# Designing an antibody Fv against a bacterial KTSC domain

The site on this bacterial KTSC domain-containing protein poses a mixed chemical problem. A binder must cover glycine-rich backbone and tyrosine rings while also accommodating exposed charges and a small polar loop. All structures and effects described here are computed predictions, with no binding measurements behind them.

Target sequence: MERSPVSSSNVESVGYDEDSETLEVEFKNGTLYQYFDVPQSAFNGLVNADSVGGYLAENIKGVYRYSRV

Starting Fv: VH: QVQLQQSGPGLVKPSQTLSLTCGISGDSITSPKVWWNWLRQSPSRGLEWLGRTFPYYPPINDYAVSMKSRITINPDTSRNQFSLQLNSVTPEDTAVYYCARAIRDGARGPGWFADVWGRGTLVTVSS VL: QSVLTQPPSASGTPGQRVTISCSGSSSNIGSYNVNWYQQVPGKPPKLLIYYNNNRPSGVSDRFSGSKSGTSASLAISGLQSEDEADYYCEAFDGDLEEYVFGGGTKLTVL

A model of the two together, with the target as the first chain:
Amino acid sequence: MERSPVSSSNVESVGYDEDSETLEVEFKNGTLYQYFDVPQSAFNGLVNADSVGGYLAENIKGVYRYSRV
Amino acid sequence: QVQLQQSGPGLVKPSQTLSLTCGISGDSITSPKVWWNWLRQSPSRGLEWLGRTFPYYPPINDYAVSMKSRITINPDTSRNQFSLQLNSVTPEDTAVYYCARAIRDGARGPGWFADVWGRGTLVTVSS
Amino acid sequence: QSVLTQPPSASGTPGQRVTISCSGSSSNIGSYNVNWYQQVPGKPPKLLIYYNNNRPSGVSDRFSGSKSGTSASLAISGLQSEDEADYYCEAFDGDLEEYVFGGGTKLTVL
């Protein structure tokens, strides 16, 4: 999945596949996670947030099913 | 009714590892949309969030930046409990330690809040 | 120093209304919901208000919360002696990527 770099203390890059509604997050420790059934409005919120890491912590983690890639 | 039972030693020598356990009754550690947290409270530093675990495989663990090099939170799904390990303690780690369950109210908005707290464990770091 | 600023003390007489302020920044209160906790001496904190102004079940409607800009406020109406406690505000901070607390306000009922 194509990802764009972000400015964050914990997140390296994020990507989104609209057709599968899958958010992919690369963390600075080298781990990759995919979050499933993420609506595009949540992805838009993430990439437009003042803090990508903050949006992720409050709106994505613990909310959507996920897998480590 | 959900309750959290804390256990662990109240005295730890400097440079050693602080270890505490939080047992859960009335809820499952794998309950969806629940974070399991550790916090502490001292007169000099007040109330501090230390970290949280979301204990699905693989777990998601978030730690306070100041603690990241020394802290580990481990879920134990078979015992329905989670633990705190804090390495290389100093007297500045003396505090009352709390475990807490955090939930969300998705109908009302984003974010998490701690609706159930353990009773607290005073840990003194001293020689 | 606490990331969120609260007055260290507040006081009132029975029946009065008291407010407790919590001052933050755009990285925390300005962007994230505020929770409030009550701590009676010798006991753990107890959830009092979540998401700025919501009361969990079992919390008296004498407690109310509000948020404006980068500040939050807890109001206690009809003050009672059992309201004597410490009160803490809490929010997520997006720059720190952590939950941050106020220093607490000790409320005395005179």
């Amino acid at each position: 999945m194509e990802r764009s770099p972000v400015s964050s203390s914990n997140v390296e890059s994020v990507g989104y596949d609209e057709d599968s509604e899958t958010l992919e997050v690369e963390f600075k420790n080298g781990t990759l996670y995919q979050y499933f059934d993420v609506p595009q409005s949540a992805f838009n919120g993430l990439v437009n947030a003042d803090s990508v890491g903050g949006y992720l912590a409050e709106n994505i983690k613990g909310v959507y099913r996920y897998s480590r890639v | 009714q959900v309750q959290l039972q804390q256990s662990g030693p109240g005295l730890v020598k400097p440079s050693q590892t602080l270890s505490l356990t939080c047992g859960i009754s009335g809820d499952s550690i794998t309950s969806p949309k629940v974070w399991w947290n550790w916090l502490r409270q001292s007169p000099s530093r007040g109330l501090e969030w230390l970290g949280r675990t979301f204990p699905y495989y693989p777990p998601i663990n978030d730690y306070a930046v100041s603690m990241k090099s020394r802290i580990t939170i481990n879920p134990d799904t078979s015992r329905n409990q989670f633990s705190l390990q804090l390495n290389s303690v100093t007297p500045e780690d003396t505090a009352v330690y709390y475990c807490a369950r955090a939930i969300r109210d998705g109908a009302r908005g984003p974010g998490w809040f701690a609706d159930v707290w353990g009773r607290g464990t005073l840990v003194t770091v001293s020689s | 120093q606490s990331v969120l600023t609260q007055p260290p003390s507040a006081s009132g007489t029975p029946g009065q209304r008291v407010t407790i302020s919590c001052s933050g920044s755009s990285s925390n209160i300005g962007s994230y919901n505020v929770n409030w906790y009550q701590q009676v001496p010798g006991k753990p904190p107890k959830l009092l208000i979540y998401y700025n102004n919501n009361r969990p079940s079992g919390v008296s409607d004498r407690f109310s919360g509000s948020k404006s800009g980068t500040s939050a406020s807890l109001a206690i109406s009809g003050l009672q002696s059992e309201d004597e406690a410490d009160y803490y505000c809490e929010a997520f901070d997006g720059d720190l990527e952590e939950y941050v607390f106020g220093g607490g306000t000790k409320l005395t009922v005179l």

Numbering runs sequentially along each chain rather than following an antibody scheme. Binder residues are labelled VH or VL, and unlabelled residues belong to the target. Each mutant is made from the working design, the best so far, and compared with it.

## 1. VL Y99F

Consider VL Y99F: predicted affinity is sharply lowered. In CDR-L3, VL Tyr99 hydrogen-bonds to Glu58 on the target's helix and rests against it. Phenylalanine, lacking the hydroxyl, hardly reaches that residue. The carboxylate probably needs a polar partner here, so tyrosine stays.

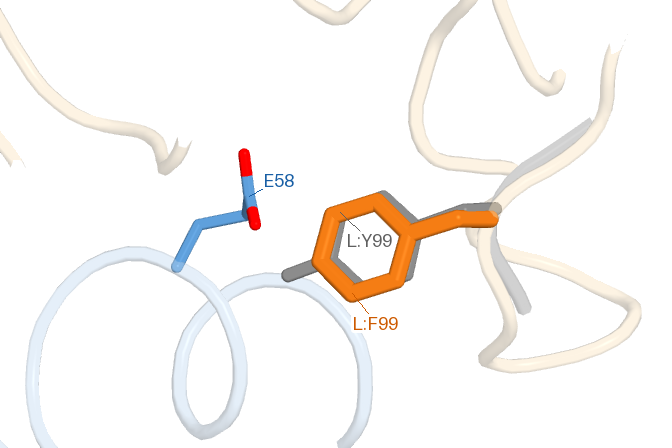
VL Y99F beside target Glu58, with the old side chain gray, the new one orange and the target blue. Dashes in these pictures mark polar contacts in a single prediction; the text follows the consensus of the predictions, so the two can differ.

## 2. VH I60L

Given VH I60L, predicted binding rises. VH Ile60, in CDR-H2, lies against Lys61 and Tyr66. Leucine keeps both contacts and also reaches target Tyr33. Moving the branch one carbon outward seems to fit this aromatic patch better. The replacement enters the working design.

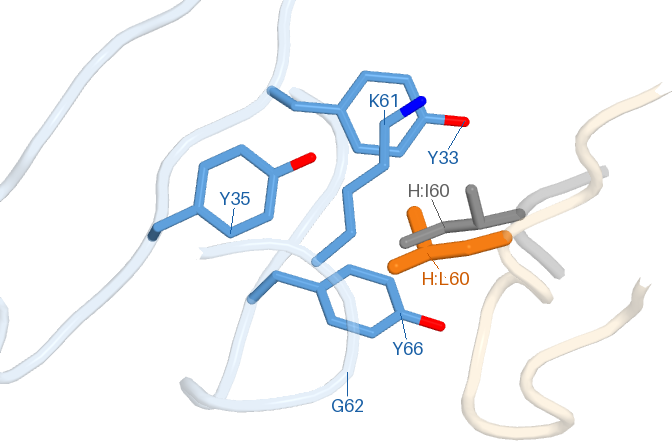
VH I60L with target Tyr33, Tyr35, Lys61, Gly62 and Tyr66.

## 3. VH P59R

Under VH P59R, the modelled interaction is strongly disfavoured. Proline and arginine both only graze target Tyr33 and Tyr66, and neighbouring VH Pro58 even gains packing on Tyr66. The contacts do not explain the loss, though proline may help hold CDR-H2 in shape. It is retained.

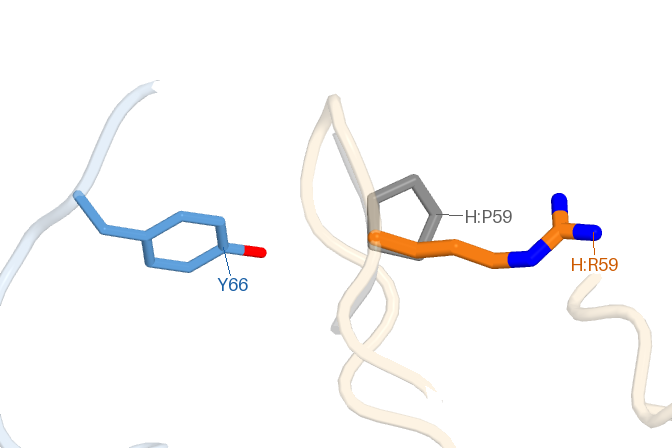
VH P59R near target Tyr66.

## 4. VL Y32W

VL Y32W leaves predicted binding essentially as it is. At this CDR-L1 position, either ring lies against Gly54 and Glu58 of the helix. The larger indole finds no new partner, and the working design keeps tyrosine.

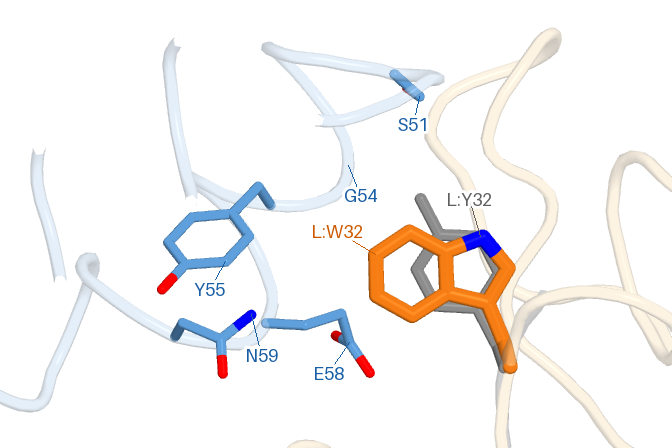
VL Y32W with target Ser51, Gly54, Tyr55, Glu58 and Asn59.

## 5. VH K33Y

Consider VH K33Y: computed affinity is raised. VH Lys33, in CDR-H1, only brushes Gly62 and Val63, whereas tyrosine settles against Val63. A broad ring plausibly covers this exposed hydrophobic side chain better than a flexible, charged one can. The replacement is carried forward.

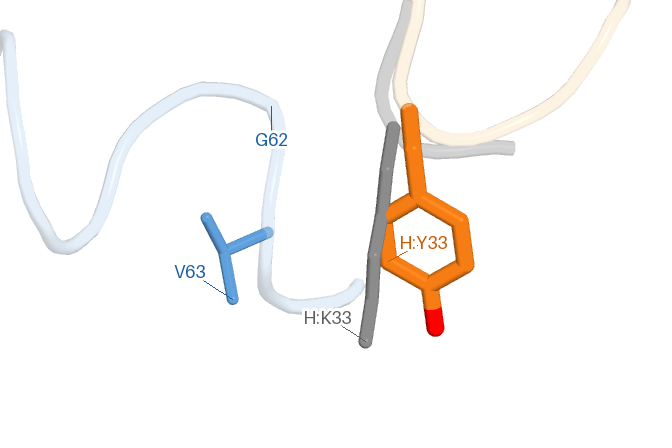
VH K33Y beside target Gly62 and Val63.

## 6. VL Y32K

With VL Y32K, predicted binding drops steeply. Lysine might seem a natural partner for Glu58, but it makes only marginal contact and gives up tyrosine's packing on Gly54. Glu58 also loses its backbone hydrogen bond with VH Gly111 and its packing with VH Trp112 and VL Tyr99. Lysine appears to unsettle this whole cluster and is not kept.

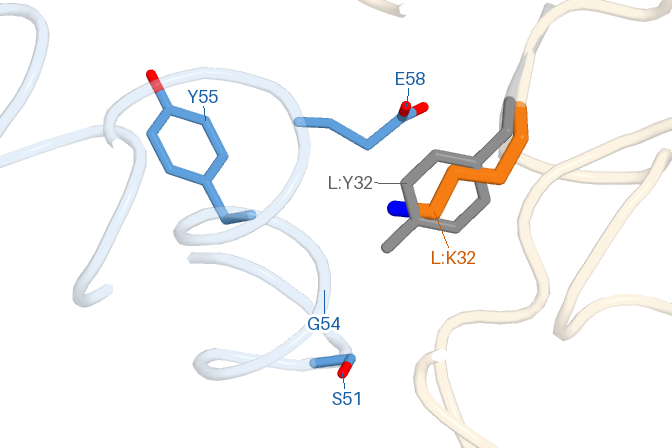
VL Y32K with target Ser51, Gly54, Tyr55 and Glu58.

## 7. VH R104L

Under VH R104L, the interaction is predicted to be heavily disfavoured. VH Arg104, in CDR-H3, leans on Val63, a contact that leucine might be expected to suit. However, the mutant cannot be placed reliably on the target, so its contacts and the cause of the loss are uncertain. Arginine stays.

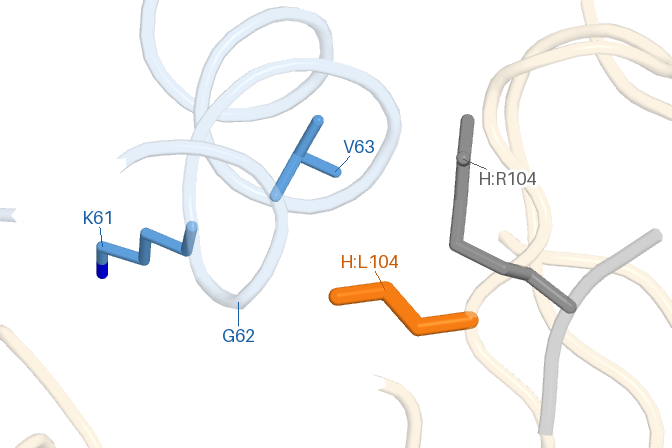
VH R104L, laid onto the earlier design's pose, with target Lys61, Gly62 and Val63.

## 8. VH P58I

VH P58I weakens predicted binding. In CDR-H2, VH Pro58 hydrogen-bonds through its backbone to Tyr66 and sits against Arg68. Isoleucine preserves the bond but loses the Arg68 contact, perhaps because its shape fits poorly beside the target's strand. Proline remains.

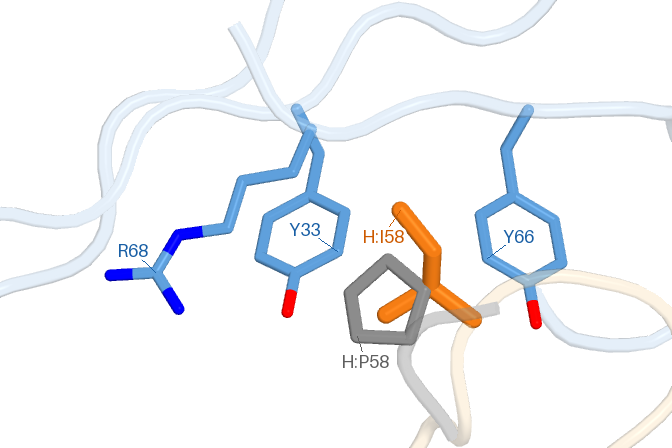
VH P58I with target Tyr33, Tyr66 and Arg68.

## 9. VH Y33G

Consider VH Y33G: modelled affinity is lowered. Removing the side chain removes its packing on Val63 and leaves only a faint contact with Gly62. This supports the idea that the ring contributes by covering Val63, and tyrosine is kept.

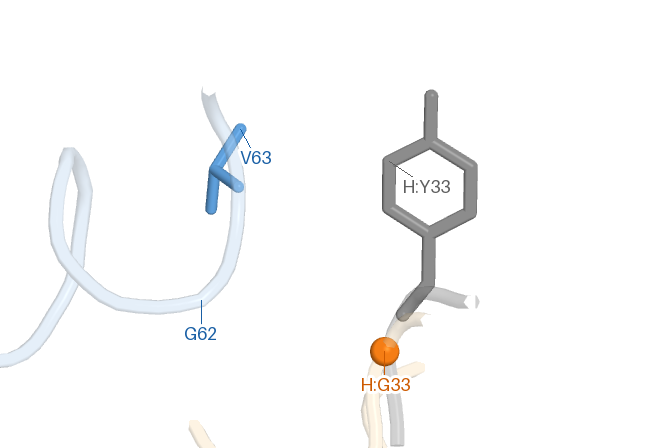
VH Y33G beside target Gly62 and Val63.

## 10. VH Y33I

Given VH Y33I, predicted binding falls a long way. Isoleucine also misses Val63 and merely skims Gly62. New contacts elsewhere do not compensate: VH Leu60 bonds through its backbone to Tyr66, VH Asp62 presses on Lys61, and VH Arg104 bonds to the Glu58 backbone. Hydrophobicity alone seems insufficient, although the contacts do not show why the loss exceeds glycine's. Tyrosine stays.

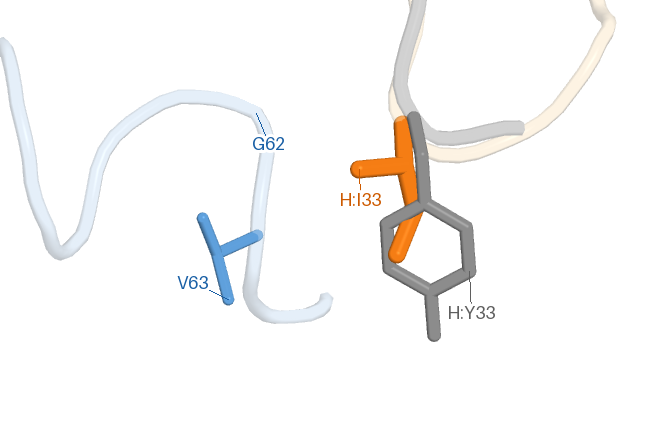
VH Y33I beside target Gly62 and Val63.

## 11. VL F92L

Under VL F92L, the computed interaction is favoured. In CDR-L3, leucine meets the same helix residues as phenylalanine: Gly54, Ala57 and Glu58. Nearby, VL Tyr99 stops packing on Glu58 but keeps its hydrogen bond. No added contact accounts for the gain, though a smaller side chain may sit more comfortably against the helix. Leucine joins the working design.

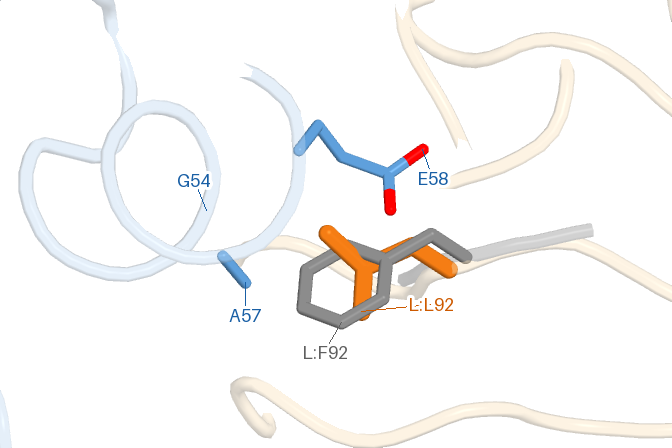
VL F92L with target Gly54, Ala57 and Glu58.

## 12. VL E97Y

VL E97Y is expected to weaken binding. VL Glu97, in CDR-L3, hydrogen-bonds to Ser8, Ser9 and Asn10, including the Ser9 backbone. Tyrosine still lies against Asn10 and Gly53 but trades those bonds for one to Lys61. VH Lys68 also loses its bond to Asn10, and VH Pro58 a contact with target Tyr33. A carboxylate probably suits this donor-rich loop better, and glutamate is retained.

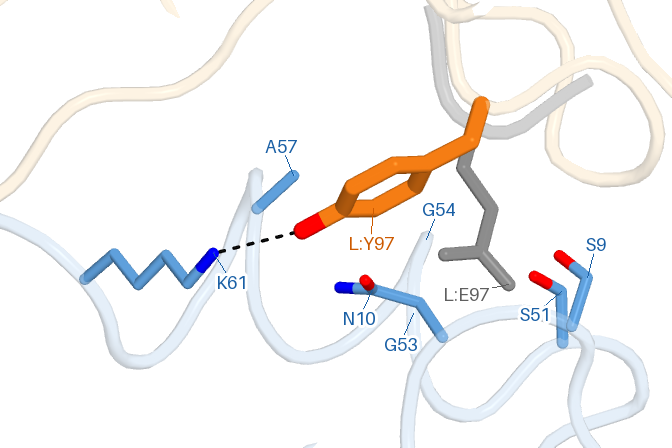
VL E97Y with target Ser9, Asn10, Ser51, Gly53, Gly54, Ala57 and Lys61.

## 13. VH P58V

Consider VH P58V: predicted affinity is about unchanged. Valine loses the contact that proline now makes with target Tyr33, but keeps the backbone bond to Tyr66 and, unlike isoleucine, the packing on Arg68. A compact side chain that meets Arg68 seems sufficient. With nothing gained, proline stays.

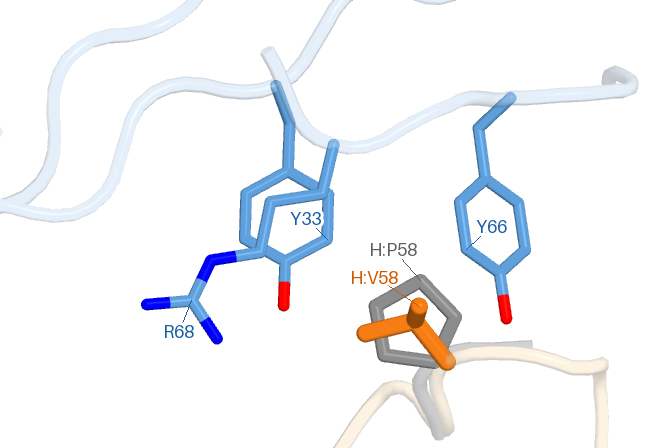
VH P58V with target Tyr33, Tyr66 and Arg68.

## 14. VH L60E

With VH L60E, predicted binding drops. Glutamate keeps leucine's partners, adds packing and a hydrogen bond with Tyr35, and bonds through its backbone to Tyr66. Target Tyr33 gains a bond from the VH Pro59 backbone while losing contact with VH Pro58. Stripping water from a charge among these rings may cost more than the new bonds repay, so leucine remains.

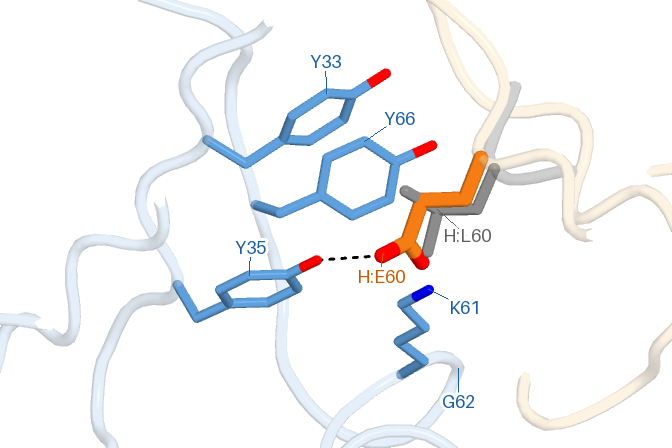
VH L60E with target Tyr33, Tyr35, Lys61, Gly62 and Tyr66.

## 15. VH F54S

Under VH F54S, the modelled interaction is disfavoured. VH Phe54, in CDR-H2, covers Gly62 and Tyr66, while serine scarcely reaches Tyr66. VH Leu60 gains a backbone bond to Tyr66 and VH Asp62 packs on Lys61, but VH Pro58 loses target Tyr33. The missing nonpolar cover is the likely cost, and phenylalanine is kept.

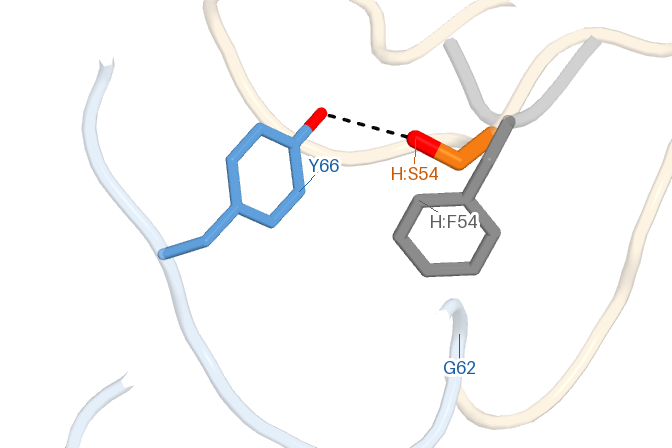
VH F54S beside target Gly62 and Tyr66.

## 16. VL Y32S

VL Y32S leaves predicted binding roughly as it is. Serine gives up tyrosine's packing on the helix and only brushes Glu58, which also loses contact with VH Trp112. The ring therefore looks dispensable, and the earlier loss more likely reflects lysine's charge or length disturbing the Glu58 cluster. The working design is unchanged.

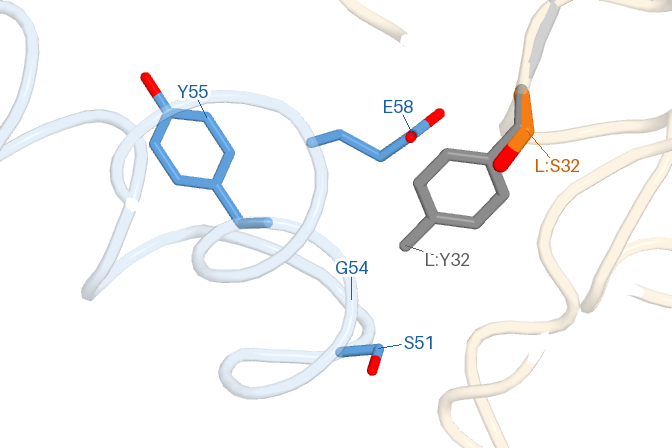
VL Y32S with target Ser51, Gly54, Tyr55 and Glu58.

## The final design

The best design carries VH I60L, VH K33Y and VL F92L. It is predicted to bind far better than the starting Fv, and its interface is modelled with confidence.

Final Fv: VH: QVQLQQSGPGLVKPSQTLSLTCGISGDSITSPYVWWNWLRQSPSRGLEWLGRTFPYYPPLNDYAVSMKSRITINPDTSRNQFSLQLNSVTPEDTAVYYCARAIRDGARGPGWFADVWGRGTLVTVSS VL: QSVLTQPPSASGTPGQRVTISCSGSSSNIGSYNVNWYQQVPGKPPKLLIYYNNNRPSGVSDRFSGSKSGTSASLAISGLQSEDEADYYCEALDGDLEEYVFGGGTKLTVL

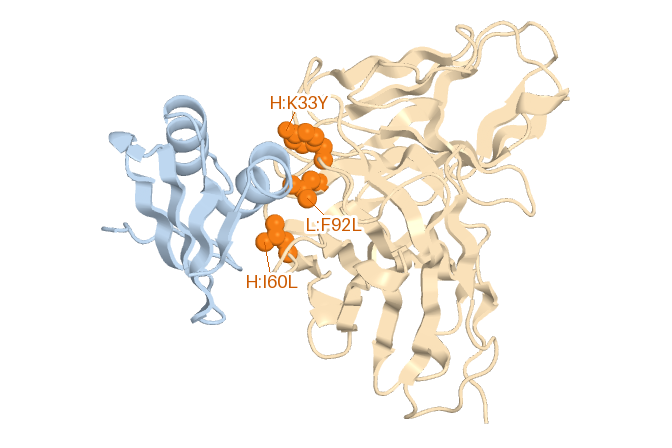
The whole final complex, with the target pale blue, the binder pale orange and side chains that differ from the start as orange spheres.

## What this target wants from a binder

Along the helix, the predictions favour a hydrogen-bonding partner for Glu58, supplied by VL Tyr99, and a modest hydrophobic side chain, VL Leu92, against Gly54 and Ala57. They favour a carboxylate, VL Glu97, at the loop from Ser8 to Asn10.

Across Gly62, Val63 and the target's tyrosines, they favour nonpolar cover of the right shape: rings at VH 33 and VH 54, leucine at VH 60, and compact proline or valine at VH 58 beside Arg68. VH Pro59 and VH Arg104 are best kept, for less clear reasons. Other modelled contacts remain untested, including VH Trp35 and VH Trp112 over Gly62 and the salt bridge from VH Asp62 to Lys61.

VL 32 tolerates tyrosine, tryptophan or serine, but the predictions argue against lysine there. They also argue against glutamate at VH 60, isoleucine at VH 33 or VH 58, and removing the VL Tyr99 hydroxyl. A side chain suited to its surroundings appears to matter more than extra contacts.